# Fitting a nanobody to the helix and strands of an acylphosphatase

A methionine sits on a β-strand of the acylphosphatase from Rhodobacterales, forming a small nonpolar patch with nearby valines and an alanine. Charged residues border it, on a helix to one side and a strand to the other. All structures and outcomes described here are computed predictions, and real binding may differ.

Target sequence: MTTVAMKARVTGRVQGVAFRTWARAEALRHGLTGWVRNEPDGSVRALLMGPSDSVADMVRHMGRGPGAASVKDVLTERTDPDPGISGFSITG

Starting nanobody: QVQLVESGGGLVQAGGSLRLSCAVSGRTFSIYEIGWFRQAPGKEREFVAGISWSSGSPYVADSAKGRFTISRDNAKNSVYLQMDSLKPEDTALYYCAADVGSTRRQDYSDRQYLYWGQGTQVTVSS

Both chains are numbered sequentially, without an antibody scheme. Initially, the binder's CDR3 loop sets V100 and L114 against the patch, made of target V4, M6, A56 and V59. Binder S102 and R111 form backbone hydrogen bonds with the target strand running from D73 to R78, while CDR1 meets the helix at target D53, D57 and R60. Each design is built on the best so far, the current lead, and compared with it.

## The loops against the helix

D99G removes a CDR3 aspartate that only grazes target T76. Computed binding goes up, and this design becomes the current lead. Glycine makes no steady contact, but the nanobody shifts: its I31 meets target D53 and its Y32 hydrogen-bonds to target S52, while its Q1 and R27 release D53 and D57. Losing a charge or freeing the backbone may let the loop settle differently.

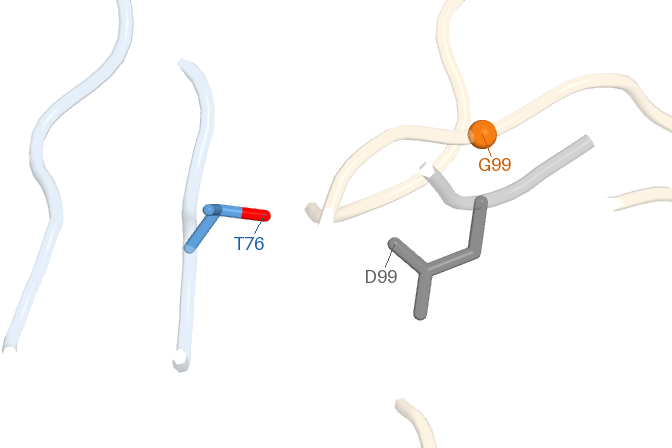
D99G is shown near target T76, with the old side chain gray, the new residue orange and the target's residues blue. The close-ups each come from a single predicted structure, whose polar contacts are dashed; the text goes by what most predictions agree on, which may be fewer bonds.

Binder Y115 now lies against target S52 and hydrogen-bonds to it. With Y115S, the design ranks worse. Serine has no lasting contact, probably because its hydroxyl cannot reach the helix from so short a side chain.

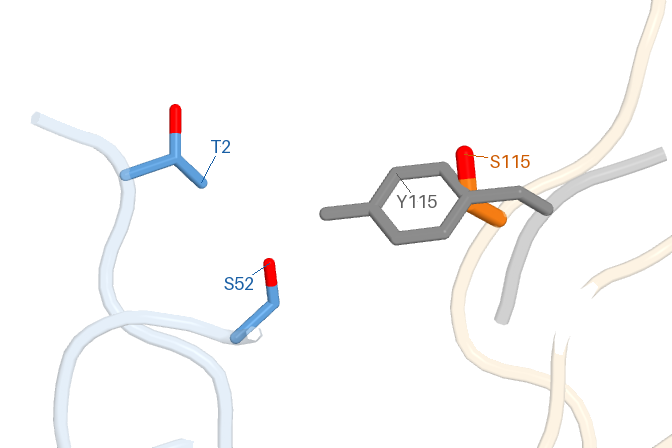
Y115S is shown with target T2 and S52.

S30A and Y32G change CDR1, where the serine brushes target R60 and the tyrosine bonds to S52 and D53 while covering A56. Computed binding goes down. A30 makes only glancing contacts, G32 has no steady ones, and the binder moves. The missing tyrosine is a plausible cause, although the replacements are not tested separately.

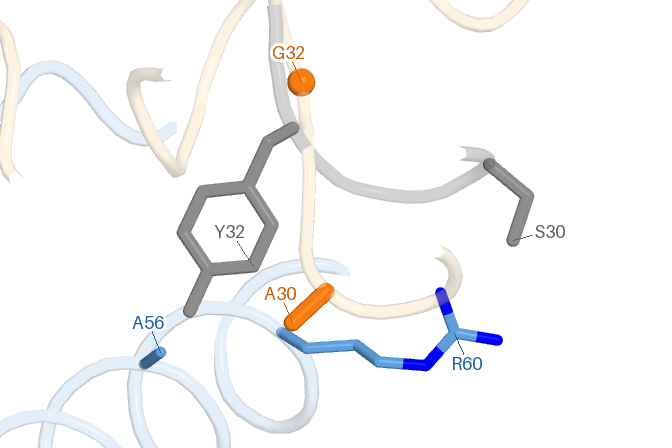
Y32G and S30A appear with target A56 and R60, the old binder laid onto the new pose.

## The nonpolar patch and its borders

R27Y replaces an arginine salt-bridged to target D53, and L114Y a leucine resting against target V4 and R78. Together they rank far worse. No reliable arrangement of the complex emerges, so contacts cannot show whether lost charge or added bulk is responsible.

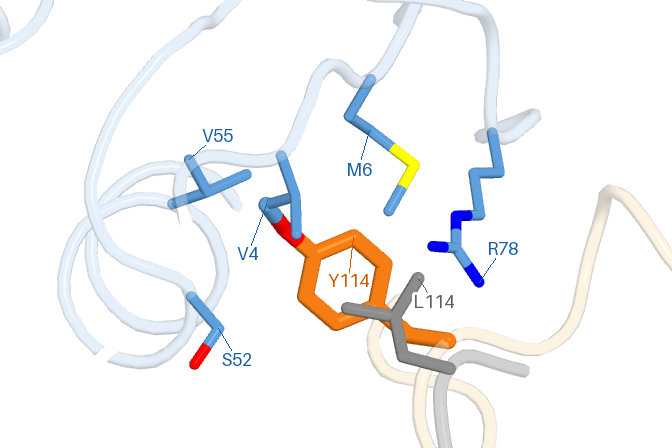
L114Y is shown among target V4, M6, S52, V55 and R78.

Binder T103 skims target D73 and L75. T103R leaves computed binding about level and is not kept. The arginine merely brushes D73 and V74, suggesting that an opposite charge nearby adds little unless it forms a steady salt bridge.

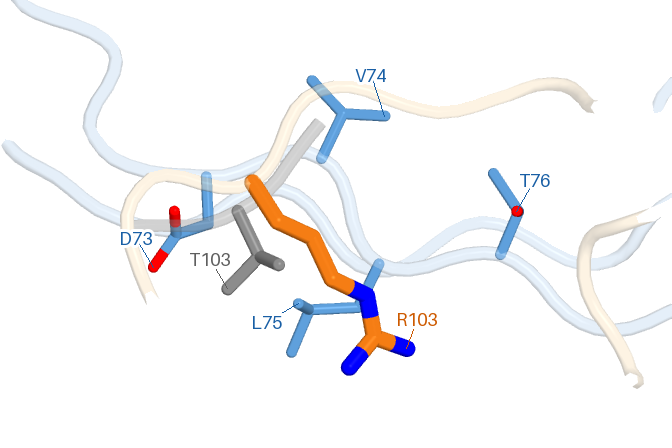
T103R appears beside target D73, V74, L75 and T76.

R27D reverses the charge facing target D53, while L114F puts a ring where leucine meets target V4 and R78. Computed binding falls sharply, and the binder's placement becomes uncertain. Repulsion between aspartates and crowding by the ring are both possible.

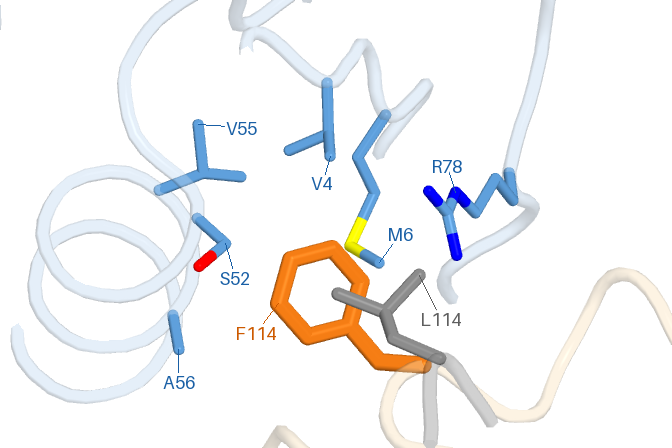
L114F is shown with target V4, M6, S52, V55, A56 and R78.

L114K alone changes the leucine beside target V4 and R78. The design ranks far worse, with no dependable pose. A charged amine is probably costly to bury against a nonpolar surface.

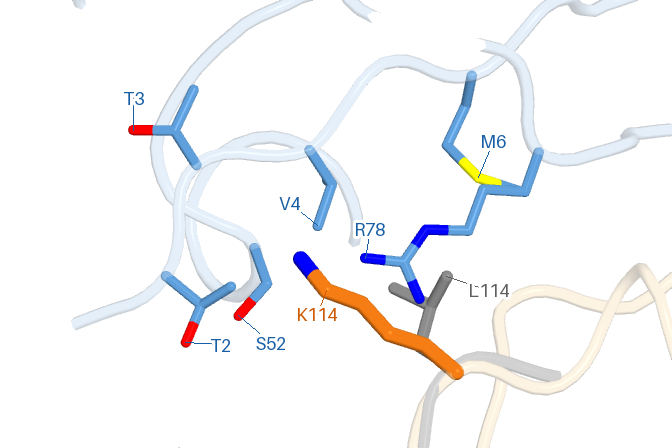
L114K is laid onto the earlier design's pose, near target V4, M6, S52 and R78.

L114V offers those same target residues a shorter nonpolar side chain. Computed binding drops steeply, and the prediction cannot place the binder securely. Hydrophobicity alone seems insufficient: leucine branches farther from the backbone than valine and may reach surface that valine cannot.

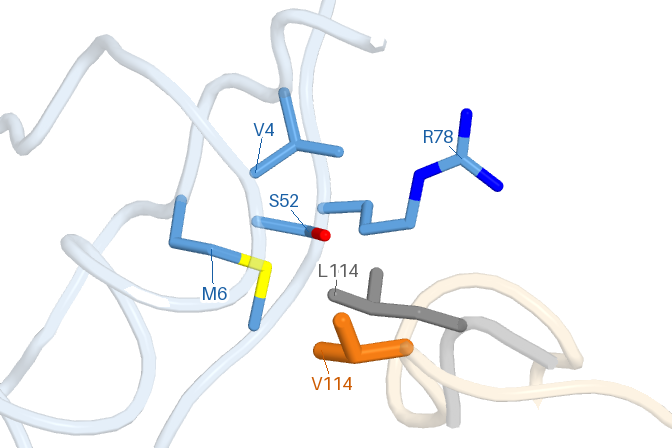
L114V appears with target V4, M6, S52 and R78.

## The helix face and the adjoining strand

F29E and Y108K put charges in place of two binder aromatics, neither in steady contact with the target. The design ranks better and becomes the current lead. E29 lies against target R60, while K108 has no steady partner. The pose shifts, restoring the bonds from binder Q1 to target D53 and from binder R27 to target D57, and separating binder Y32 from target S52. Attraction between E29 and R60 may contribute, but neither replacement can be credited alone.

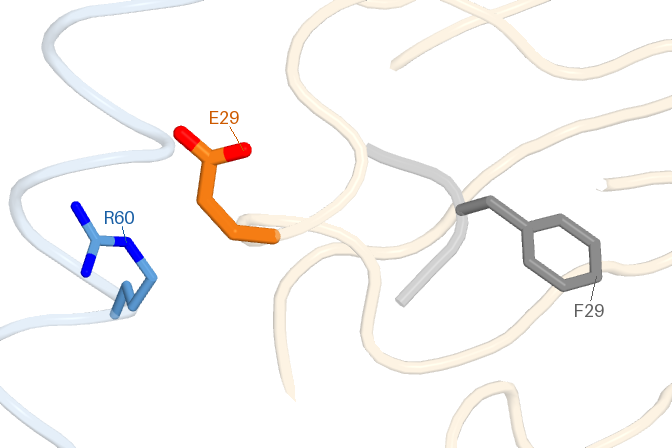
F29E is shown with target R60, the old binder laid onto the new pose.

V100F enlarges a valine touching target A56 and V59, and Y113D changes a residue whose backbone bonds to target R78. A large fall in computed binding follows, leaving no trustworthy pose. Phenylalanine may crowd the helix, though the new aspartate could also be responsible.

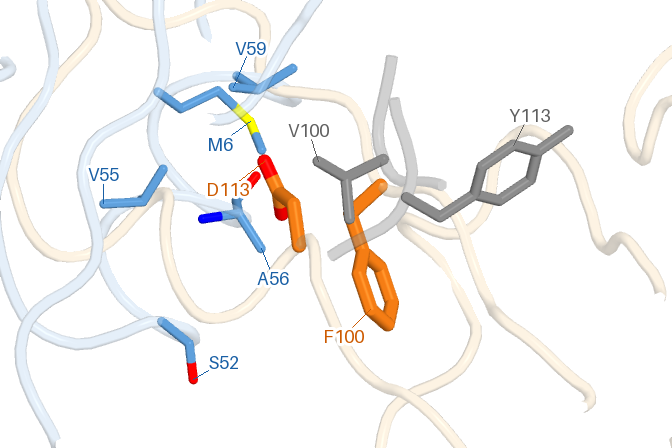
V100F and Y113D are laid onto the earlier design's pose, near target M6, A56 and V59.

In the current lead, binder Y115 hydrogen-bonds to target D53 and covers A56. Y115R ranks far worse, and the geometry of the complex is unresolved. Arginine could in principle pair with D53, but it apparently cannot substitute for the rigid ring and its hydroxyl.

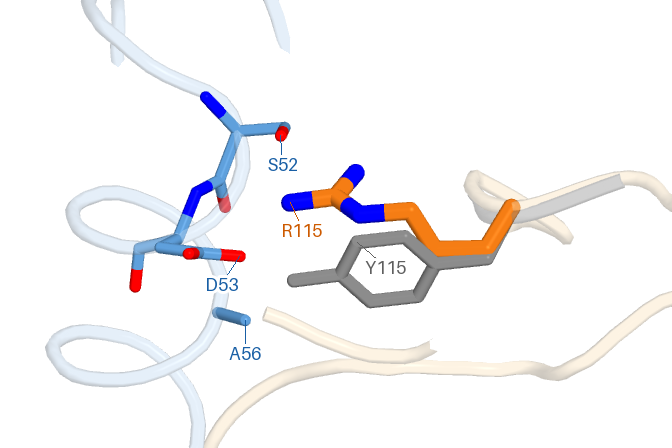
Y115R is laid onto the earlier design's pose, beside target S52, D53 and A56.

E29F removes the glutamate beside target R60, and R111K changes a residue whose backbone pairs with target R78. Computed binding goes down. K111 keeps that pairing and touches target E77, but F29 loses R60, and binder I31 and Y32 return to the helix. This reversal hints that position 29 steers the pose, without excluding an effect of the lysine.

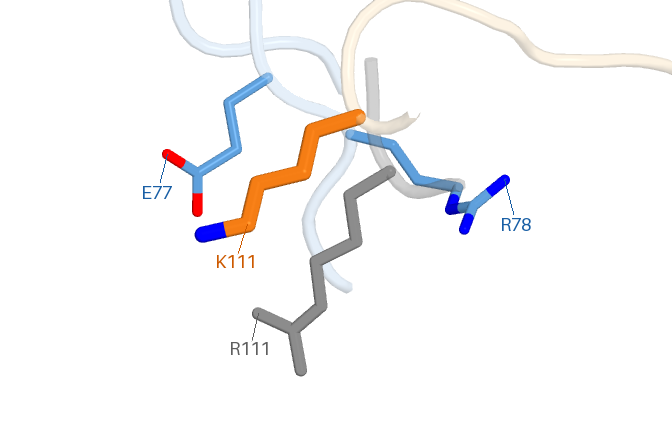
R111K appears with target E77 and R78.

S102W replaces a serine that hydrogen-bonds to target D73, touches L75 and pairs its backbone with V74 and T76. The result ranks worse. Tryptophan leans on D73 and V74 and retains the V74 backbone bond, but the bonds to D73 and T76 disappear. A small polar residue probably lets the loop follow the strand more closely.

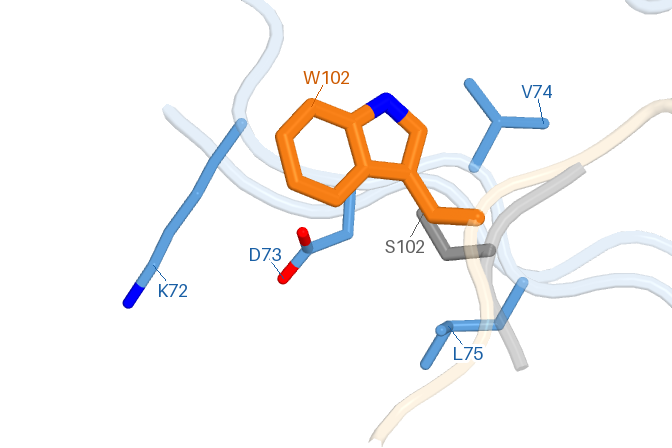
S102W is shown along target K72, D73, V74 and L75.

Binder R27 forms a salt bridge with target D57 while lying near the like charge of target R60. R27K ranks about the same and is not carried forward. Lysine keeps the bridge, suggesting that either positive side chain serves.

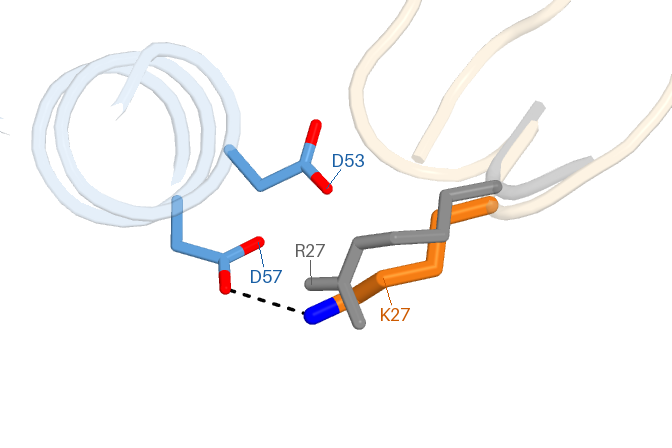
R27K appears with target D53 and D57.

V100A trims the side chain that meets target A56 and V59. Computed binding goes down by a wide margin. Alanine still touches both, while binder E29 loses target R60 and binder S102 loses target L75. Valine's extra methyl groups likely fill space that alanine leaves empty, so keeping the same neighbors need not mean fitting equally well.

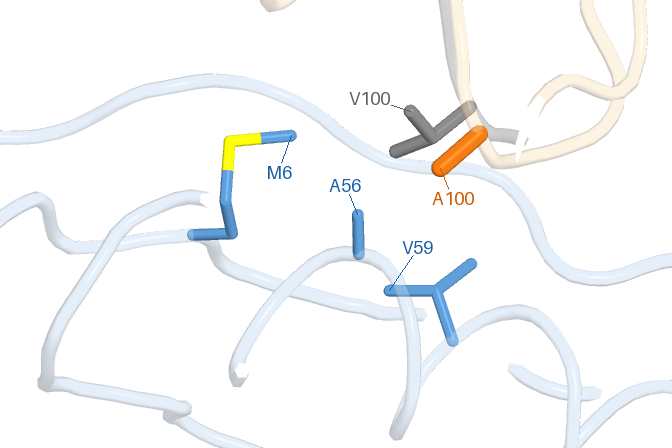
V100A is shown with target M6, A56 and V59.

Y115G strips away the side chain contacting target D53 and A56. This design ranks worse. Glycine has no steady partner, and new CDR1 contacts with the helix apparently fail to make up for the tyrosine.

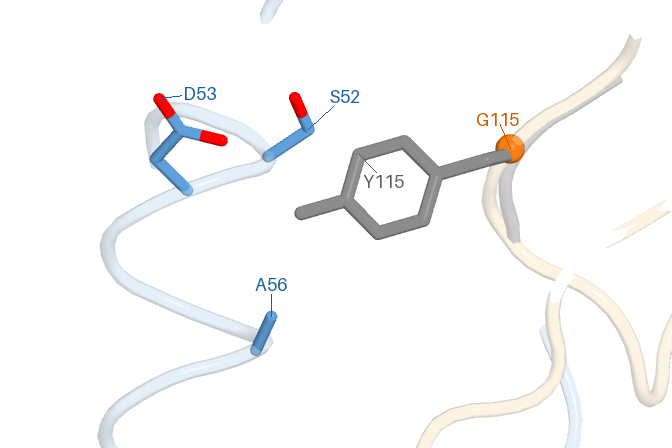
Y115G appears beside target S52, D53 and A56.

## The rim along the strand

Binder Y32, in the present pose, only grazes target D73. With Y32Q, computed binding goes up, and the design becomes the current lead. Glutamine makes no steady contact, but binder S30 now touches target A56 and hydrogen-bonds to R60, while binder S102 loses some strand contacts. The benefit seems indirect. Unlike the earlier glycine replacement, this one removes a tyrosine that is no longer bonded to the helix.

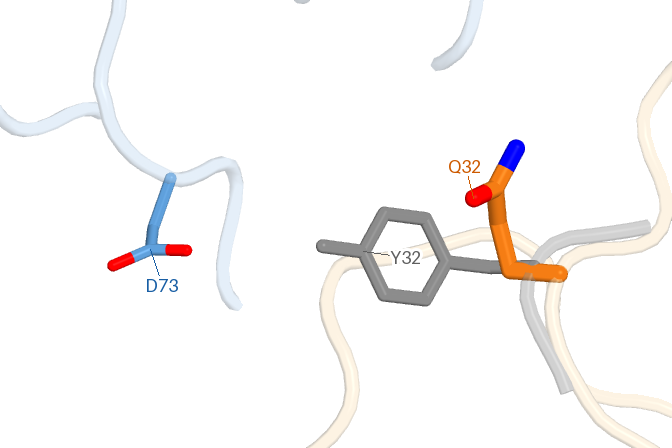
Y32Q is shown with target D73.

Q112Y replaces a glutamine in light contact with target T76. The design ranks far worse. Tyrosine settles against target E77, while binder S102 loses contacts with target D73 and V74 and takes over from binder R104 at target L75. The ring may disturb the loop's alignment, though these changes hardly explain so large a loss.

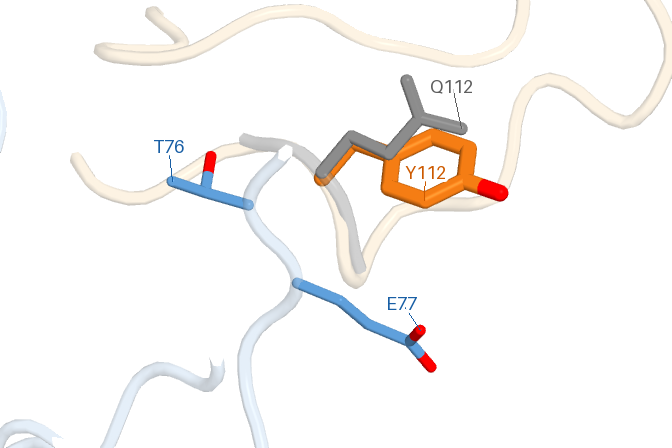
Q112Y appears with target T76 and E77.

## The whole interface

The best design carries F29E, Y32Q, D99G and Y108K. It ranks far better than the starting nanobody, and its interface is predicted with confidence.

Final sequence: QVQLVESGGGLVQAGGSLRLSCAVSGRTESIQEIGWFRQAPGKEREFVAGISWSSGSPYVADSAKGRFTISRDNAKNSVYLQMDSLKPEDTALYYCAAGVGSTRRQDKSDRQYLYWGQGTQVTVSS

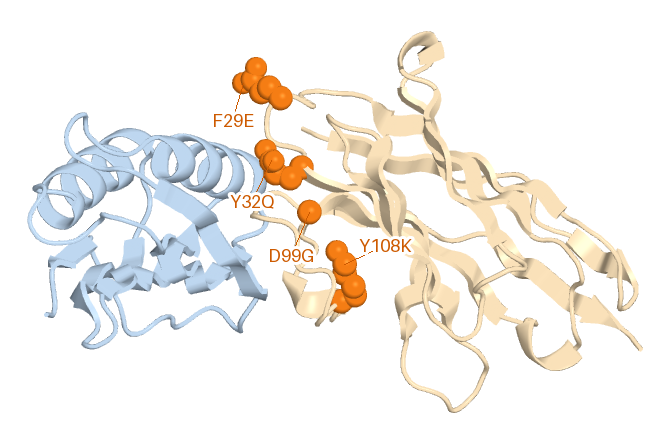
The final complex shows the target in pale blue and the binder in pale orange, with side chains that differ from the start as orange spheres.

The predictions favor a closely fitted CDR3 core: leucine at binder position 114 against target V4, M6, S52 and A56, valine at 100 against A56 and V59, and tyrosine at 115 reaching D53 and A56. Along the strand, they favor a small polar residue at binder position 102 beside target D73 and V74, accompanied by backbone bonds from binder 110, 111 and 113 to target R78. On the helix, the preferred arrangement has arginine or lysine at binder 27 facing target D57, with binder E29 and S30 beside target R60.

The predictions argue against shrinking positions 100, 114 or 115, putting a positive charge at 114 or 115, or adding a large ring at 102 or 112. Rings at 100 and 114 are also suspect, though tested only alongside other replacements. Every gain in computed binding comes from replacing residues with little or no target contact while leaving the core side chains intact.